The target was a Nicotiana protein containing a reverse transcriptase zinc-binding domain. Its binding site lay mostly on helices, with some loops, and combined aromatic and aliphatic side chains with several lysines and arginines.

Target sequence: MDAGLSYEDIMNMQSCSIKNIYHRLRGRFEKVSWRRIVCHNTGCPRWTFILTVAAHGKLYTKDRLQKWGLQVDQKCVLCNQANETIQHLFFECTYAKALWSALLTWQGIRRPVAGWDEELRLAEKKTKRNTAAAELYKMTAATTVYHVWKERNTRIFQAKVTGWEAMSKKIIQEIHCRSTKHTTGILHRLDWYPV

The starting design was a 90-residue minibinder: SIEEIIDSLPLSPEAKKMVRFQIVQIMLLIEDYEEDGMSDEDLLMFAKFRIDDMIEQVDESDFDPEEKAIAKRVLKAALKAIEEFVEERR

Computed backbone of the complex, before any changes:
Amino acid sequence: MDAGLSYEDIMNMQSCSIKNIYHRLRGRFEKVSWRRIVCHNTGCPRWTFILTVAAHGKLYTKDRLQKWGLQVDQKCVLCNQANETIQHLFFECTYAKALWSALLTWQGIRRPVAGWDEELRLAEKKTKRNTAAAELYKMTAATTVYHVWKERNTRIFQAKVTGWEAMSKKIIQEIHCRSTKHTTGILHRLDWYPV
Amino acid sequence: SIEEIIDSLPLSPEAKKMVRFQIVQIMLLIEDYEEDGMSDEDLLMFAKFRIDDMIEQVDESDFDPEEKAIAKRVLKAALKAIEEFVEERR
């Protein structure tokens, strides 16, 4: 089969291939226990992609980079309290934990933030039914994981810092910008910030 | 070498650090592709997504517009190199 993509196709895939990439990722993850939070996610495809990579344990966290020979200071730049691993970022890290806790509270979900494997399991349970709350949860989880990762990258390379309170407001604003017919009602009642 | 190429770029030390970090991640993606048995099509798809994310990081940085253009050109060249690598294996 000569189905390879040309260079021009690759450079232009960003906007046109979102559904195709989503379908490929979905097919690869049909047997995983966390597939619901990545399948049919109405958020930005970049959010869903980063969430999927994180759930696979394939984000290039500092522990992974060190195993592959890159010399890098292992300390988490978000909290400065522990070495960076996927499990630390999501959500043992005090920055990421505070952010996710605020967004759970914002959604009306009253539970403590758990470790990464448990959060993936809880997300699968939360999204069993295709409700407006489940759709919001999937979008919020993807957005949160994406922005924690993005803030980590920003802090490594730039002198810019966004506190978790400001990040929560940014996330809520981005979620409102992506409301759907299915989520419009619930989002009208969530037009506020938890901090 | 890639390090010599990056060092020759007309970039501030901070911008060079970002570009180096991004390129290393792209190289590790290629190694993950080989270890995980990822298809060539999936490699290209993941590379495009990773590079688009890196381009956004460049765009949102405080670097000068000329430095941003250089960094993005490097990232686009890396994507082209991955495409050529895949094409040569066919």
């Amino acid at each position: 089969m000569d189905a390879g993509l040309s260079y021009e196709d690759i450079m232009n895939m960003q906007s046109c291939s979102i559904k195709n990439i989503y379908h490929r990722l979905r097919g690869r993850f049909e047997k995983v226990s966390w597939r619901r939070i990545v399948c049919h996610n109405t958020g930005c495809p970049r959010w869903t992609f980063i969430l999927t990579v994180a759930a696979h344990g394939k984000l290039y966290t500092k522990d992974r980079l060190q195993k592959w020979g890159l010399q890098v200071d292992q300390k988490c730049v978000l909290c400065n309290q522990a070495n960076e691993t996927i499990q630390h970022l999501f959500f043992e890290c005090t920055y990421a934990k505070a952010l996710w806790s605020a967004l759970l509270t914002w959604q009306g979900i009253r539970r403590p933030v758990a470790g990464w494997d448990e959060e993936l399991r809880l997300a699968e349970k939360k999204t069993k039914r295709n409700t407006a709350a489940a759709e919001l949860y999937k979008m919020t989880a993807a957005t949160t994981v994406y922005h924690v990762w993005k803030e980590r990258n920003t802090r490594i390379f730039q002198a810019k810092v966004t506190g978790w309170e400001a990040m929560s407001k940014k996330i809520i604003q981005e979620i409102h910008c992506r409301s759907t017919k299915h989520t419009t009602g619930i989002l009208h009642r969530l037009d506020w910030y938890p901090v | 070498s890639i390090e010599e190429i990056i060092d020759s770029l007309p970039l501030s030390p901070e911008a060079k650090k970002m570009v180096r970090f991004q390129i290393v991640q792209i190289m590790l993606l290629i190694e993950d592709y080989e270890e995980d048995g990822m298809s060539d099509e999936d490699l290209l798809m993941f590379a495009k997504f990773r590079i688009d994310d890196m381009i956004e990081q460049v765009d949102e940085s405080d670097f000068d517009p000329e430095e941003k253009a250089i960094a993005k050109r490097v990232l686009k060249a890396a994507l082209k190199a991955i495409e050529e690598f895949v094409e040569e294996r066919r």

The binder met the site mainly through helices 2 and 3. Each mutant was made from, and compared with, the best design up to that point, called the working design. All structures and binding outcomes described here were computed, and none was measured.

## Mutant 1

For S39W, E41Y, K48R and F63W, the predicted outcome was a large loss of affinity. Binder K48, on helix 3, had rested against target I10 and M11, loop residue F63 had grazed target F157, and the other two had no steady partner. The mutant could not be placed reliably on the target, and the old contacts did not explain so large a loss.

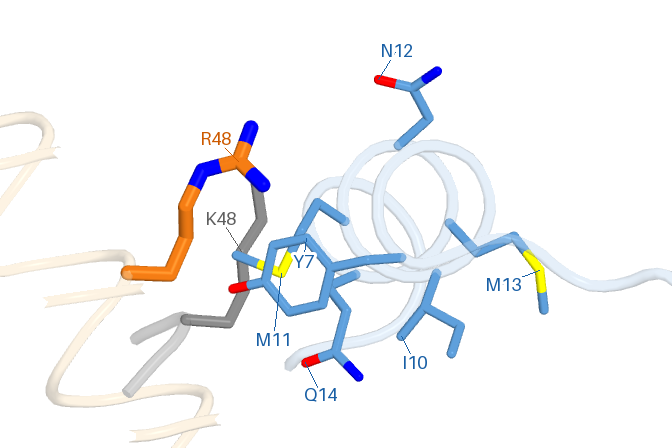
K48R near target I10 and M11, with the old side chain gray, the new one orange and target residues blue. Each close-up shows one of several predicted models, with close polar atoms joined by dashes; the text counts only contacts that most of the models share.

## Mutant 2

With Q25I and E60L in the binder, affinity was predicted to fall sharply. Binder Q25, on helix 2, had lain against target Y60, and binder E60, on helix 3, had formed a salt bridge with target K150. No dependable complex emerged. Leucine cannot make that bridge, which may have contributed.

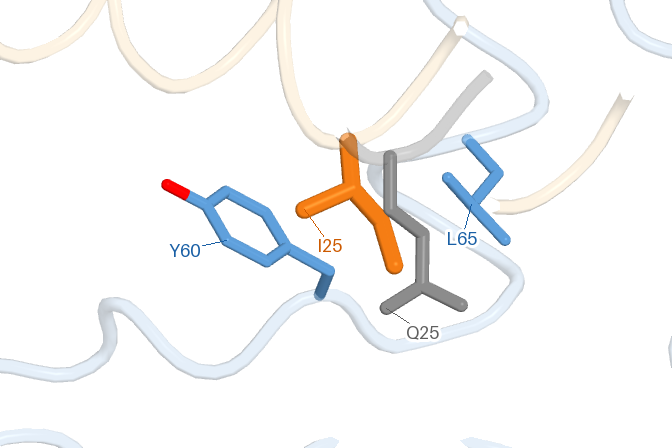
Q25I beside target Y60 and L65.

## Mutant 3

The computed verdict on L28S, E35K, F46L and E83L was reduced binding. Binder L28, on helix 2, had touched target Y60 and W68, while F46, on helix 3, had touched target L25 and F49. Neither glutamate had a lasting contact. The mutant's placement was uncertain, but shrinking two interface side chains plausibly removed useful hydrophobic surface.

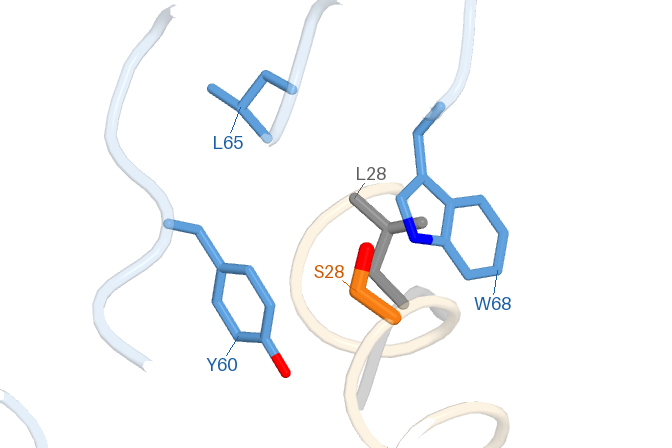
L28S among target Y60, L65 and W68.

## Mutant 4

Once F49L, Q57R, K76I and E83M were introduced, the binder was expected to hold the target far more loosely. On helix 3, binder F49 had nestled against target I21, P45 and F49, and binder Q57 against target F157. The two helix 4 positions had no steady contact. Without a credible model of the complex, the helix 3 mutations were only the likelier suspects.

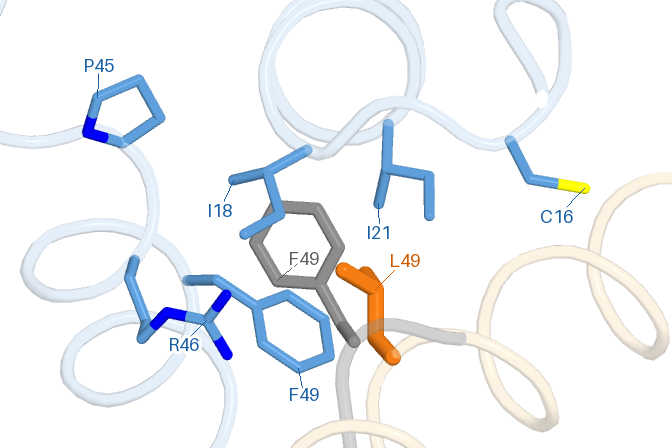
Binder F49L near target I21, P45 and F49.

## Mutant 5

Relative to the working design, E31Q with E60D probably bound about the same, by prediction. On helix 2, binder Q31 hydrogen-bonded to target W68, where glutamate had simply packed. The binder shifted, and its shorter D60 kept the salt bridge to target K150 while adding a backbone hydrogen bond to target K160. These extra bonds brought no evident benefit, and the starting design remained the working design.

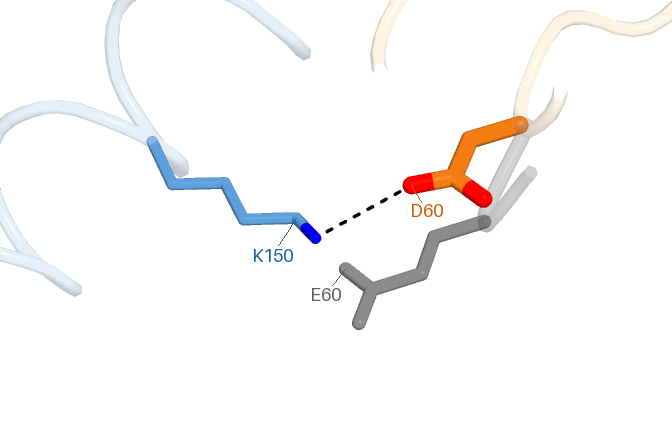
E60D beside target K150.

## Mutant 6

With F49M and A77M in place, the working design was outperformed in predicted binding. Binder M49 retained the ring's contacts with target I21 and F49 but gave up target P45. The binder shifted, and its L28 gained contact with target L65. Position 77, on helix 4, had no steady partner before or after. A flexible side chain at 49 may have let the helices settle better, although neither mutation was tested alone. Both were carried forward.

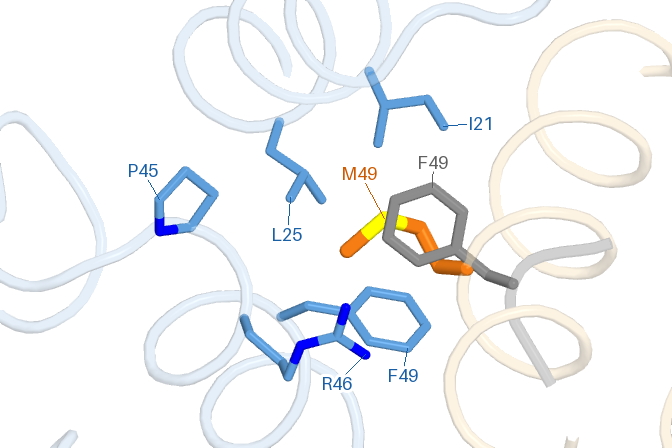
Binder F49M among target I21, P45 and F49.

## Mutant 7

For E14Y, K17L, F46M and E56D, the predicted outcome was a gain of affinity. On helix 2, binder E14 had lacked a partner, whereas tyrosine reached target I156, F157 and A159. Binder L17 settled against target F157, which lysine had only brushed. On helix 3, M46 stayed against target F49, and D56 preserved the salt bridge to target R46.

The binder shifted again, gaining packing against target R24, N153 and Q158, while its D53 lost a bridge to target R46. Better coverage of the hydrophobic patch around target F157 was a plausible source of the gain, but no mutation was isolated. All four entered the working design.

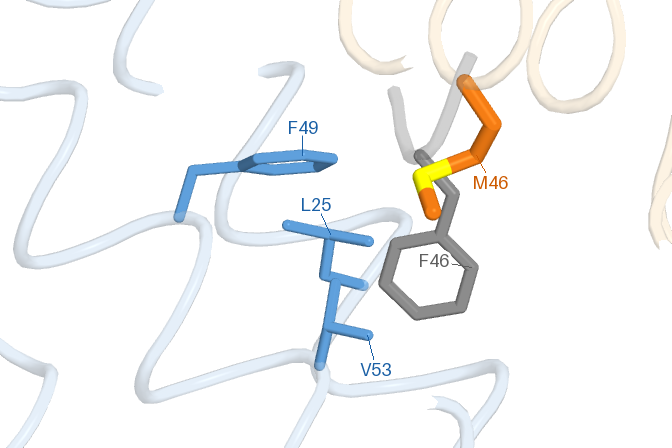
F46M beside target L25, F49 and V53.

## Mutant 8

When the binder carried R20A and M45R, its computed affinity fell steeply. Binder R20, on helix 2, had leaned on target L70, and M45, on helix 3, on target I21. No reliable arrangement was found. Alanine presumably sacrificed the first contact, while arginine would have brought charge to a hydrophobic spot near target R24.

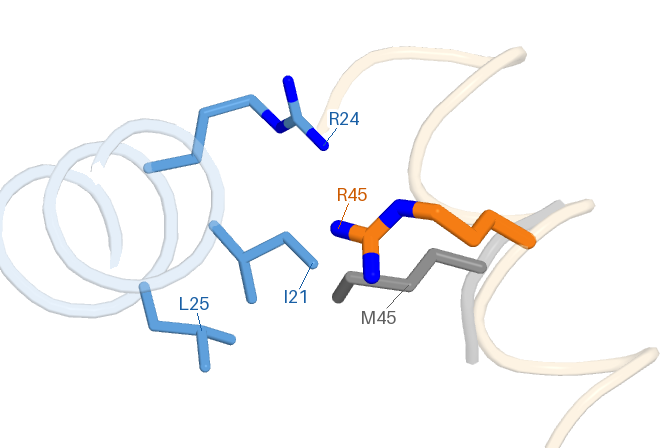
M45R laid onto the working design's pose, near target I21, R24 and L25.

## Mutant 9

The predicted verdict on D32Y and R50E was greatly reduced binding. Binder D32, on helix 2, had formed salt bridges with target K58 and R64. Binder R50, on helix 3, had lain against target F49, V53 and Y60, hydrogen-bonding to that tyrosine and to the backbone of target K58. The mutant's geometry was unresolved, but removing one charge and reversing the other probably dismantled this polar network.

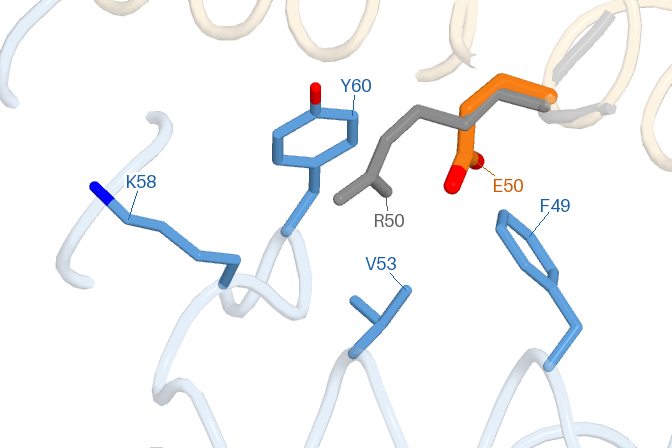
R50E laid onto the working design's pose, near target F49, V53, K58 and Y60.

## Mutant 10

Once F21I and D42E were made, the binder was modelled as binding far more loosely. The ring of binder F21, on helix 2, had spanned target L65, L70, V72, I156 and F157, while D42, on helix 3, had paired with target R24. No trustworthy complex resulted. Isoleucine may have filled the ring's place poorly, though the longer acid could also have mattered.

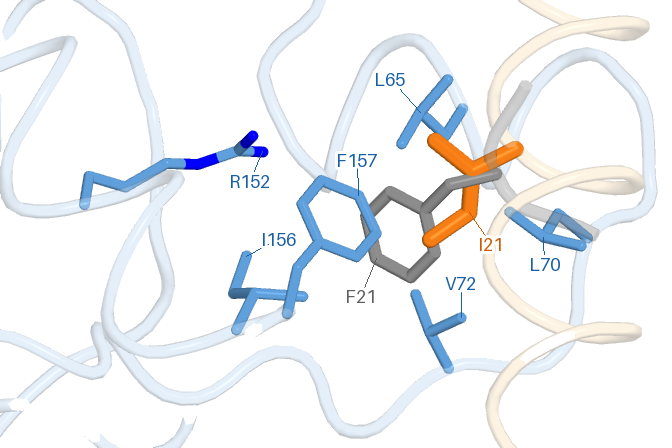
F21I among target L65, L70, V72, I156 and F157.

## Mutant 11

Relative to the working design, the combination of Y14H, R20K, E31N and M49V was predicted to bind worse. Binder H14 only skimmed target I156 and F157, and binder K20 scarcely reached target L70. Binder N31 still touched target W68 but lacked glutamate's hydrogen bond to it and salt bridge to target K67. Binder V49 added contacts with target I18 and I21, apparently too little to offset the losses along helix 2.

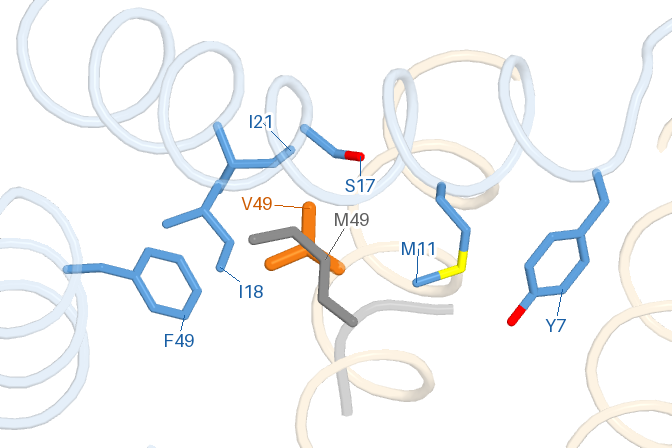
M49V near target I18, I21 and F49.

## Mutant 12

Against M27Y with R50Q, the working design remained the better predicted binder. Position 27, on helix 2, touched target W68 with either side chain. Binder Q50 stayed against target F49 and Y60 but lost arginine's hydrogen bonds and its reach to target V53. Together with mutant 9, this suggested that the site suited a long hydrogen-bond donor, although R50 was never changed alone.

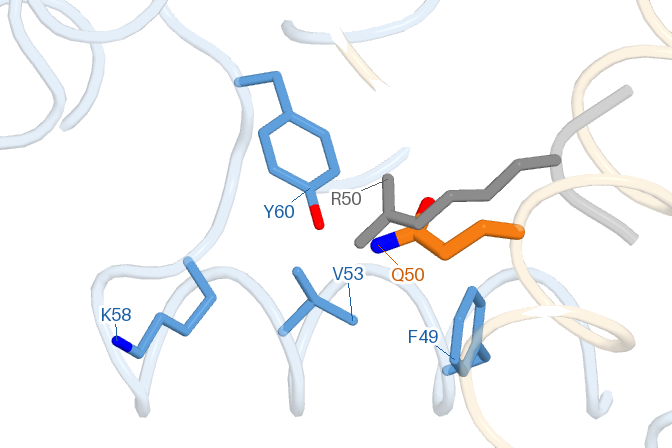
R50Q beside target F49, V53, K58 and Y60.

## Mutant 13

For F21Y and M27A, the predicted outcome was a loss of affinity. Binder Y21 kept the same partners as phenylalanine, and A27 still touched target W68, so the contacts offered no clear explanation. A hydroxyl among hydrophobic neighbours, or alanine's smaller surface, might have carried the cost.

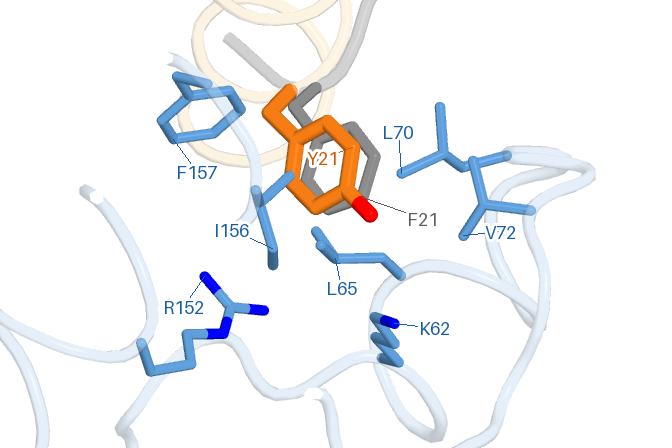
F21Y among target L65, L70, V72, I156 and F157.

## Mutant 14

With Y14F, L17Y, L29Y and D53N in the binder, affinity was expected to fall markedly. Binder Y14 and L17 had both covered target F157, whereas binder L29 and D53 had only grazed target Y60 and I50, respectively. The mutant could not be positioned with confidence. Crowding by the new tyrosines was one possible cause.

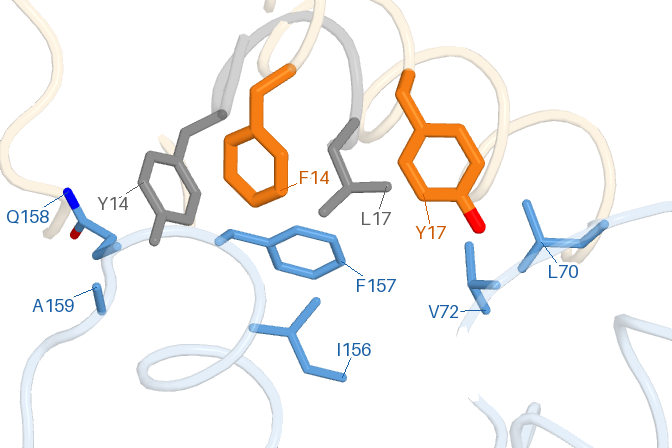
Y14F and L17Y laid onto the working design's pose, near target I156, F157 and A159.

## Mutant 15

The computed verdict on L28M and D53Y was improved binding. Binder M28 kept leucine's contacts with target Y60, R64 and W68 and also reached target L65. On helix 3, Y53 lay against target I50 and W149, where aspartate had hardly touched the isoleucine. Target Y60 exchanged its hydrogen bond with binder R50 for one with binder D32, and packing against target N153 and Q158 was lost. Fuller hydrophobic contact at either mutated position could have explained the gain, and both mutations were kept.

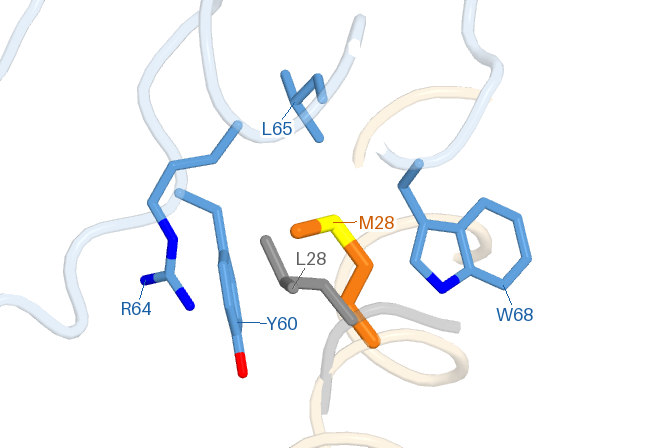
L28M among target Y60, R64, L65 and W68.

## The resulting design

Mutant 15 was the best design overall, with far better predicted binding than the start. It carried E14Y, K17L, L28M, F46M, F49M, D53Y, E56D and A77M.

Final sequence: SIEEIIDSLPLSPYAKLMVRFQIVQIMMLIEDYEEDGMSDEDLLMMAKMRIDYMIDQVDESDFDPEEKAIAKRVLKMALKAIEEFVEERR

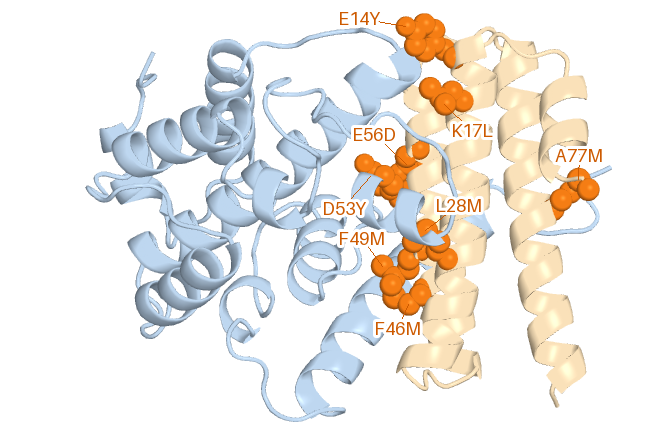
The final complex, with the target pale blue, the binder pale orange and side chains that differ from the start as orange spheres.

Because mutations always came in groups, preferences at single positions remained inferences. On binder helix 2, the predictions favored Y14 and L17 over target F157, phenylalanine at 21 between that ring and target L65 and L70, and methionines at 27 and 28 against target W68. On helix 3, they favored flexible methionines at 46 and 49 around target F49, a nonpolar residue at 45 against target I21, and tyrosine at 53 against target I50 and W149.

Around this core, the favored designs kept acids at binder positions 32, 42, 56 and 60, facing target K58, R64, R24, R46 and K150, and binder R50 reaching the backbone of target K58. The changes to avoid, as far as the predictions showed, were removing those charge pairs, shortening R20 or R50, placing charge at 45, and making 21 or 28 smaller or more polar.